The starting design was an antibody Fv modelled against a bacterial DUF4926 domain-containing protein. All structures and effects on binding described here were computed, and none was tested experimentally.

Target sequence: MAAYRELDTVVLRHDIPAAGLKVGDLGAVVHVYAPEAVEVEFVTASGRTQALLTLPVGDVRPVRDNDLLAVRSTAPVQGAA

Starting design: VH: EVQLLESGGDLIQPGGSLRLSCAASGVTLSSNPMSWVRQAPGKGLEWVSIIYVKGKIAYADSVKGRFTISRDNSKNTLYLQMHSLRAEDTAVYYCARISQTYGLDVWGKGTTVTVSS VL: DIVMTQSPSFLSASVGDRVTITCRASQGIKNMLAWYQQKPGKAPKLLIQAASTLHSGVPSRFSGSGSGTEFTLTISSLQPEDFATYYCQQAFSYPRTFGQGTKVEIK

Predicted complex (target, then binder):
Amino acid sequence: MAAYRELDTVVLRHDIPAAGLKVGDLGAVVHVYAPEAVEVEFVTASGRTQALLTLPVGDVRPVRDNDLLAVRSTAPVQGAA
Amino acid sequence: EVQLLESGGDLIQPGGSLRLSCAASGVTLSSNPMSWVRQAPGKGLEWVSIIYVKGKIAYADSVKGRFTISRDNSKNTLYLQMHSLRAEDTAVYYCARISQTYGLDVWGKGTTVTVSS
Amino acid sequence: DIVMTQSPSFLSASVGDRVTITCRASQGIKNMLAWYQQKPGKAPKLLIQAASTLHSGVPSRFSGSGSGTEFTLTISSLQPEDFATYYCQQAFSYPRTFGQGTKVEIK
Repeated sequence: MAAYRELDTVVLRHDIPAAGLKVGDLGAVVHVYAPEAVEVEFVTASGRTQALLTLPVGDVRPVRDNDLLAVRSTAPVQGAA
Repeated sequence: EVQLLESGGDLIQPGGSLRLSCAASGVTLSSNPMSWVRQAPGKGLEWVSIIYVKGKIAYADSVKGRFTISRDNSKNTLYLQMHSLRAEDTAVYYCARISQTYGLDVWGKGTTVTVSS
Repeated sequence: DIVMTQSPSFLSASVGDRVTITCRASQGIKNMLAWYQQKPGKAPKLLIQAASTLHSGVPSRFSGSGSGTEFTLTISSLQPEDFATYYCQQAFSYPRTFGQGTKVEIK
């Protein structure tokens, strides 16, 4: 089981549609609820917080040496649209 | 024994400013995420702000741009600076510690802010 | 924002009764749910965290269950000191949100 620390970069393993997040999205650990969960901030490229979530450690993985970054644009945020 | 003690609540006119303080003992604020939560008279609880150990901050939309959370590690004290106060900011304000299992496990006694003409 | 809905909003019960309070989340929050007790003029006190983990010093008559969107707080035998307002709170996402509260009063 991976041991996470604050400021670690993690990769989302499952979609979270309510937050506009998809598998592969990167986040930063802002807090560790050891041993079972981390709190993760997902930011857009401009620095706006997309989501700040408490996730079980199984919902994320560490970055790998062979991960290549790509840009994914989110849909514009619409209320019930 | 962990204790949190808020102060700085007052009666103030709309548009005014206040600074709330939360003095901690038995816990080091720089090692724990800390939050402000408020409760309007006769109403439920509303999260206001959080500051994390490494200094990341978040606010409720209703207070963004008007409230600033901060801490002074040398005084082991958390602050909430409030500007442009409105009637809807009237509440008891609590500081609270976030536990390792997500709950708010230590709460202060609260300090009352009344915004009235 | 995740809306937390408690049921019932008000409950009248006698000492010794088994009391059940329900909390429903508008979307899945896994087990990231806390329960608080609040007496008039006092700060809330944590009872249950992570849906079912009893906080230190809380009597064993309190228990919590549920995951996903449905959660329950149970008091197995109500005591005089348990008459209070109870709140659930999701700890899955920001903003953290609370249920509207359930007031438990003496019948």

Residues are numbered sequentially along each chain, and binder residues are marked heavy or light. The Fv sat mainly on the target's β-strands. The heavy chain covered target Val30, His31 and Tyr33, while light CDR-L3 made backbone hydrogen bonds with target Leu52 and Thr54. Salt bridges joined light Arg96 to target Glu39, heavy Lys56 to target Glu41, and light Lys30 to target Asp59.

## Heavy Tyr52 and Ile98

The first candidate had valine in place of heavy Tyr52 and lysine in place of heavy Ile98. The tyrosine, in CDR-H2, had packed against target Val30, His31, Glu39 and Leu52 and hydrogen-bonded to Glu39. The isoleucine, in CDR-H3, had rested on target Tyr33.

The candidate ranked far worse than the start and could not be placed reliably. Lost hydrophobic packing was a plausible cause, though the two mutations could not be judged separately.

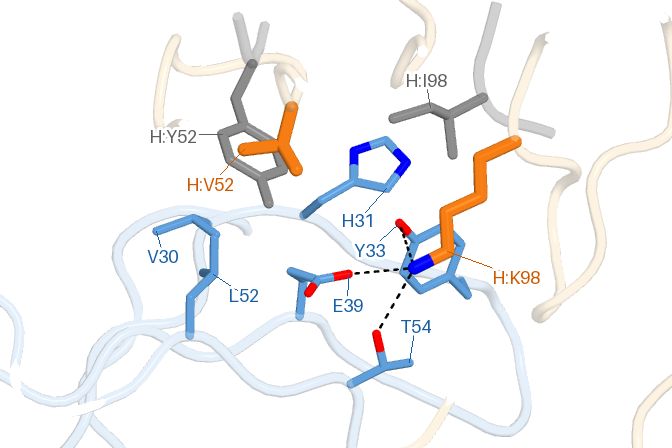
Valine at heavy 52 and lysine at heavy 98 with target Val30, His31, Tyr33, Glu39 and Leu52 (old side chains gray, new ones orange, target blue). In every panel, a dashed line is a polar contact in that particular model; the text counts only contacts that most of the models share.

## Light Phe92

Glutamate was put in place of light Phe92, a CDR-L3 residue whose backbone hydrogen-bonded to that of target Thr54.

Predicted affinity decreased sharply, and no dependable pose emerged. Glutamate could in principle keep the backbone bond, so the likelier problem was a charge beside target Leu53 and Leu55.

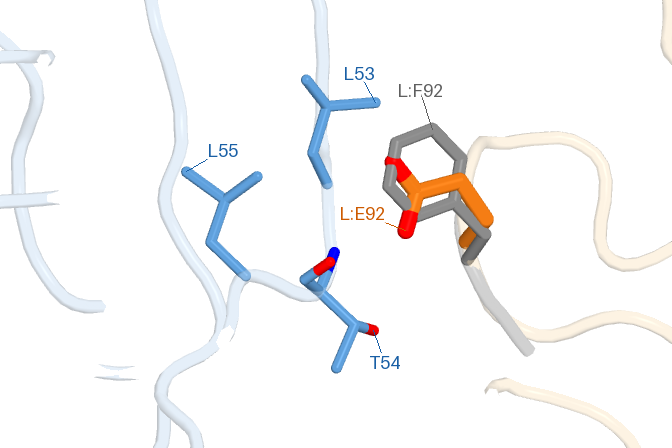
Glutamate at light 92, overlaid on the earlier pose, with target Leu53, Thr54 and Leu55.

## Light Lys30 and Phe92

This candidate combined arginine in place of light Lys30 with tyrosine in place of light Phe92. The lysine, in CDR-L1, had touched target Pro56 and paired with target Asp59, and the phenylalanine had made the backbone bond to target Thr54.

The modelled interface improved, making this the running best. Arginine kept both lysine contacts, and tyrosine kept the backbone bond while adding packing on target Leu53. Preserving charge and aromatic character probably suited these sites, but neither mutation alone could be credited.

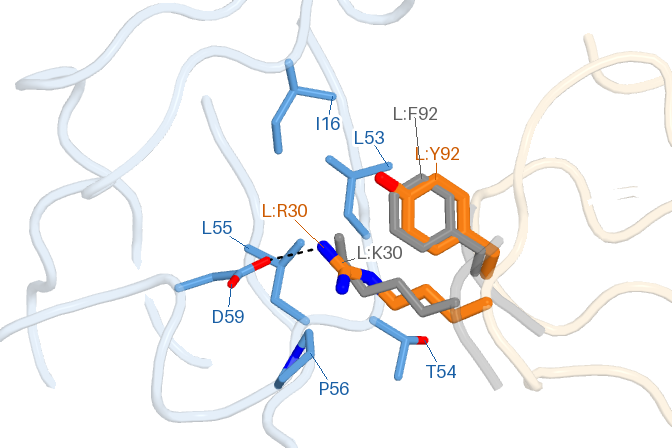
Arginine at light 30 and tyrosine at light 92 with target Leu53, Thr54, Pro56 and Asp59.

## Light Ser93

Tryptophan was tried in place of light Ser93, which only grazed target Leu52 and Leu53.

The mutation was expected to reduce affinity greatly, and the model found no convincing arrangement. The large indole may have crowded the target and disturbed the backbone bonds on either side.

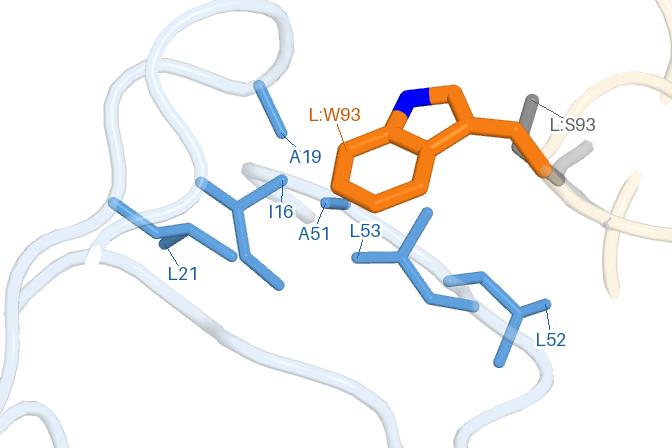
Tryptophan at light 93, overlaid on the earlier pose, with target Ile16, Leu52 and Leu53.

## Heavy Tyr52

Glutamate in place of heavy Tyr52 removed the ring that lay across target Val30, His31 and Leu52 and the hydroxyl that bonded to target Glu39.

The candidate ranked worse than the running best. The new carboxylate sat close to target Glu39, so charge repulsion probably compounded the lost packing.

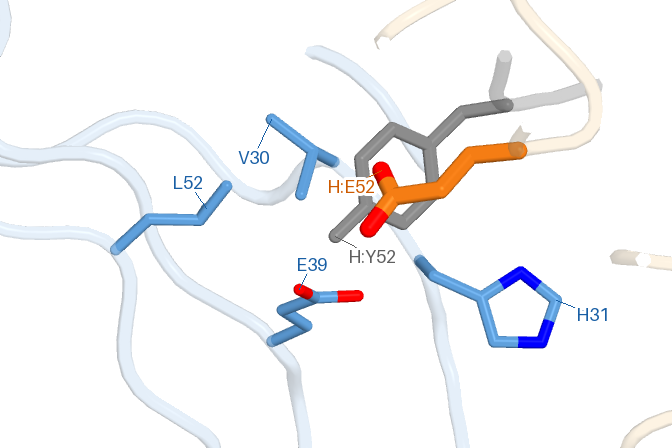
Glutamate at heavy 52 with target Val30, His31, Glu39 and Leu52.

## Heavy Tyr52 again

The next candidate had proline in place of heavy Tyr52, the same residue that spanned target Val30, His31, Glu39 and Leu52.

The modelled interface deteriorated. Proline made no lasting contact, and light Tyr94 lost its backbone bond to target Leu52. Since an uncharged replacement also fell short, the tyrosine's reach and hydrogen bond appeared important in themselves.

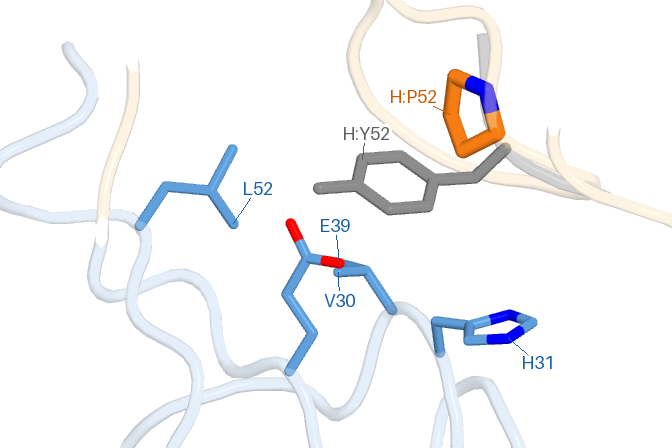
Proline at heavy 52 with target Val30, His31, Glu39 and Leu52.

## Light Tyr94

Alanine was introduced in place of light Tyr94, which packed on target Glu39 and Leu52 and shared a backbone hydrogen bond with the latter.

Predicted affinity increased, and the mutation was carried forward. Alanine kept both interactions with target Leu52, and light Arg96 gained a hydrogen bond to target Tyr33, although heavy Ile98 lost contact with that residue. Removing the ring may have let the arginine settle more favorably.

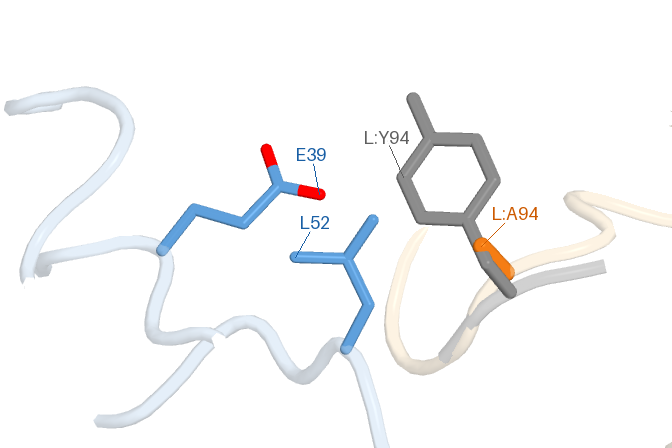
Alanine at light 94 with target Glu39 and Leu52.

## Heavy Gln100 and Tyr102

Two CDR-H3 mutations came together: lysine in place of heavy Gln100 and phenylalanine in place of heavy Tyr102. In the running best, the glutamine only brushed target His31 through Ala34, while the tyrosine packed on target Tyr33, Ala37 and Thr54.

The pair was expected to help, and both were retained. Heavy Lys100 formed a backbone bond with target Ala34, while heavy Phe102 packed only on target Tyr33, which heavy Ile98 touched again. The loop may have become better seated, but the individual contributions were unresolved.

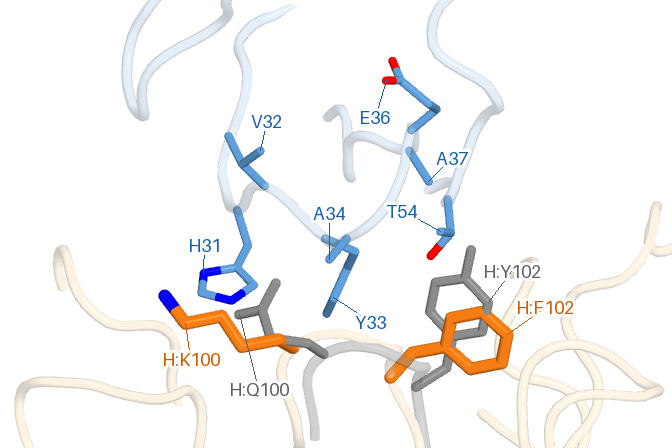
Lysine at heavy 100 and phenylalanine at heavy 102 with target Tyr33, Ala34, Ala37 and Thr54.

## Heavy Pro33 and Ala58

This candidate carried serine in place of heavy Pro33 and valine in place of heavy Ala58. The proline, in CDR-H1, had packed on target His31, and the alanine had scarcely reached target Leu52.

It ranked worse. Serine traded the packing for a hydrogen bond to target His31, valine remained marginal, and heavy Lys100 lost its bond to target Ala34. Either mutation could have been responsible.

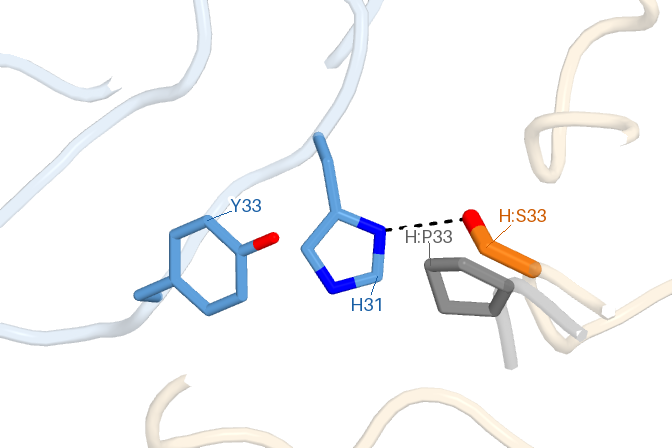
Serine at heavy 33 with target His31 and Tyr33.

## Heavy Pro33

Asparagine in place of heavy Pro33 altered the residue resting on target His31, this time as a single mutation.

It was expected to hurt binding. Asparagine both packed on and hydrogen-bonded to the histidine, but contacts from heavy Val53 to target Glu6 and heavy Ile98 to target Tyr33 disappeared. Proline's rigidity may have been worth more than the hydrogen bond offered by serine or asparagine.

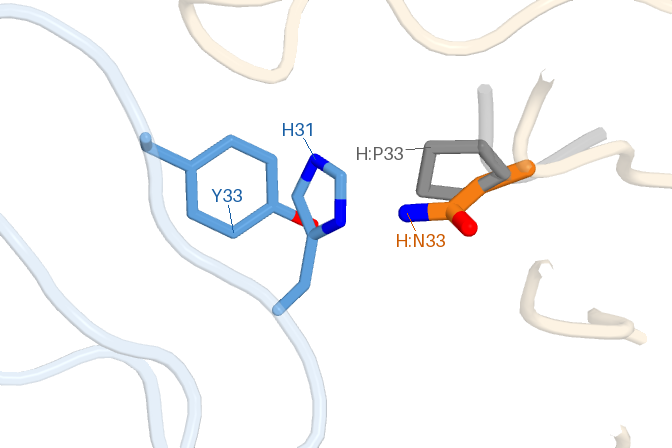
Asparagine at heavy 33 with target His31 and Tyr33.

## Heavy Tyr52 and light Arg96

Serine was put in place of both heavy Tyr52 and light Arg96. Besides its packing, the tyrosine had hydrogen-bonded to target Glu39. The arginine had formed a salt bridge with that glutamate and a hydrogen bond with target Tyr33.

Predicted affinity decreased steeply, leaving no trustworthy pose. Removing both polar partners of target Glu39, along with the aromatic ring, probably undermined the interface.

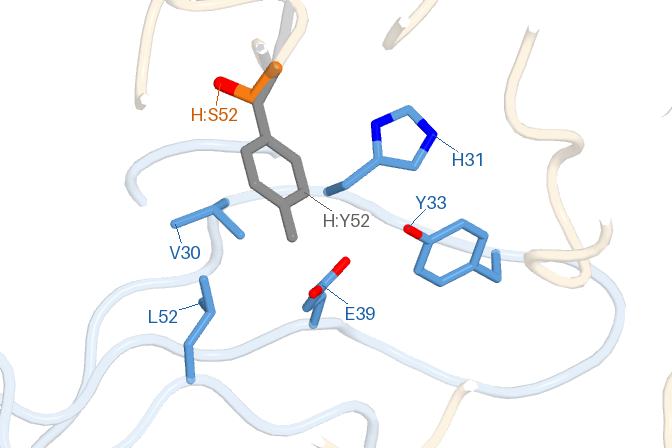
Serine at heavy 52, overlaid on the earlier pose, with target Val30, His31, Tyr33, Glu39 and Leu52.

## Heavy Lys100

Serine was tried in place of heavy Lys100, which was linked to target Ala34 backbone to backbone.

The modelled interface deteriorated. The bond was lost, and serine merely skimmed target Tyr33. Because glutamine had also lacked this bond just before lysine replaced it, the side chain may have influenced how the loop lay.

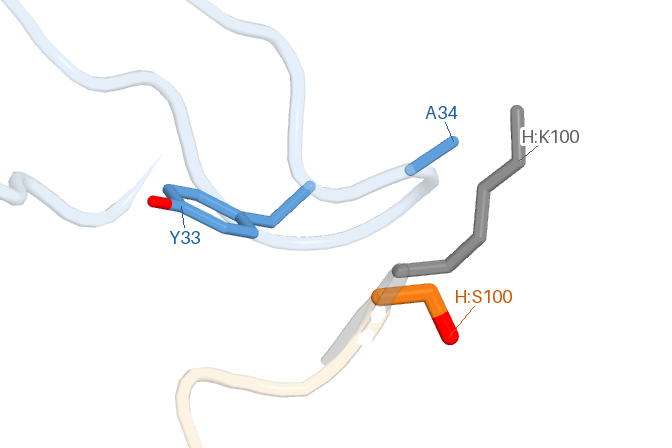
Serine at heavy 100 with target Tyr33 and Ala34.

## Light Tyr92

Glutamine in place of light Tyr92 changed a residue that packed on target Leu53 and bonded to the backbone of target Thr54.

The mutation was expected to reduce affinity. Glutamine kept the backbone bond and added a side-chain bond to the same target residue, but lost the leucine packing. Together with the glutamate result, this suggested a preference for an aromatic ring.

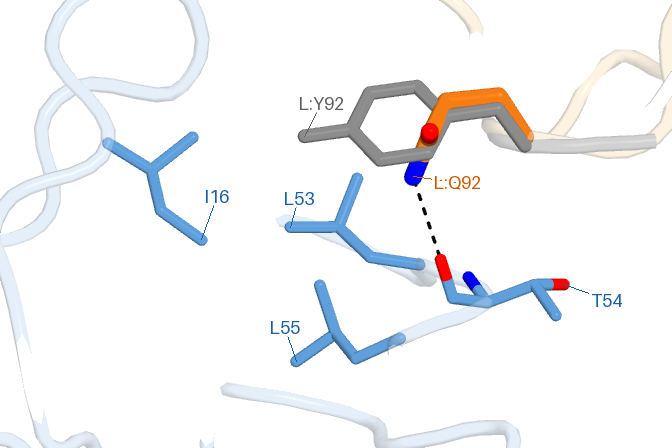
Glutamine at light 92 with target Ile16, Leu53, Thr54 and Leu55.

## Heavy Val53

Leucine was introduced in place of heavy Val53, a CDR-H2 residue lying against target Glu6.

Predicted affinity was essentially unchanged, so valine stayed. Leucine kept that contact and also reached target His31, but the extra packing brought no evident benefit.

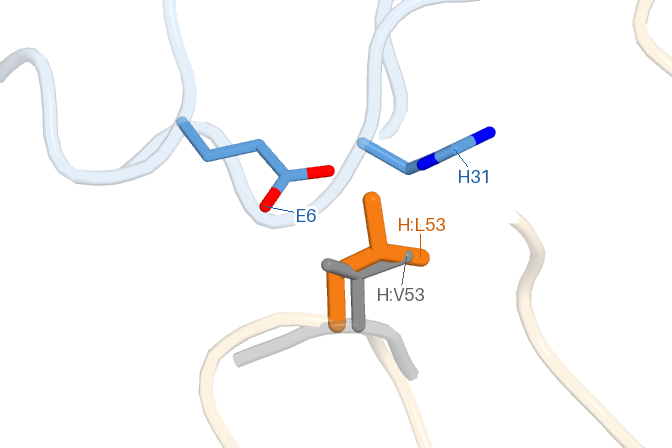
Leucine at heavy 53 with target Glu6 and His31.

## Light Met32

This candidate had phenylalanine in place of light Met32, which packed from CDR-L1 onto target Thr54, Leu55 and Pro56.

The mutation was expected to enhance affinity and was kept. Phenylalanine preserved those contacts and extended to target Ala37, although heavy Ile98 again left target Tyr33. A broad, rigid ring probably covered this largely nonpolar patch better than flexible methionine.

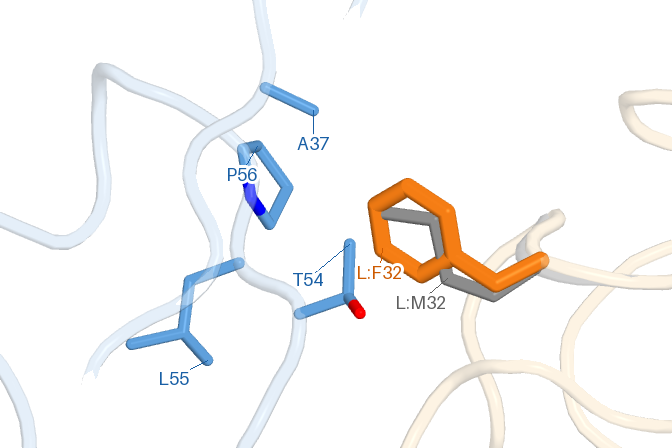
Phenylalanine at light 32 with target Ala37, Thr54, Leu55 and Pro56.

## The resulting design

The light Phe32 candidate was the best overall and ranked far better than the start, with a confidently modelled interface. Its mutations were light Arg30, Phe32, Tyr92 and Ala94, and heavy Lys100 and Phe102.

Final design: VH: EVQLLESGGDLIQPGGSLRLSCAASGVTLSSNPMSWVRQAPGKGLEWVSIIYVKGKIAYADSVKGRFTISRDNSKNTLYLQMHSLRAEDTAVYYCARISKTFGLDVWGKGTTVTVSS VL: DIVMTQSPSFLSASVGDRVTITCRASQGIRNFLAWYQQKPGKAPKLLIQAASTLHSGVPSRFSGSGSGTEFTLTISSLQPEDFATYYCQQAYSAPRTFGQGTKVEIK

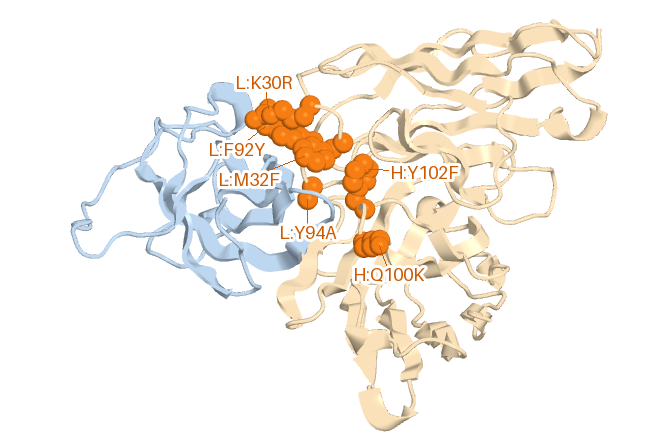
The final complex, with the target pale blue, the binder pale orange and the side chains that differ from the start as orange spheres.

## What the predictions favor

The predictions favor tyrosine at heavy 52, covering target Val30, His31 and Leu52 and sharing target Glu39 with light Arg96. Positive side chains at heavy 56 and light 30 complemented target Glu41 and Asp59 in the best model, although their necessity was not tested.

Along the target strand from Leu52 to Pro56, the models favor backbone hydrogen bonds from CDR-L3, aromatic rings at light 32 and 92, and small residues at light 93 and 94. Near target His31 through Ala34, they favor proline at heavy 33 and lysine at heavy 100, the latter accompanied by phenylalanine at heavy 102.

They disfavor negative charge beside target Glu39 or Leu53, a bulky residue at light 93, and giving up proline at heavy 33 or the ring at light 92 to gain a hydrogen bond.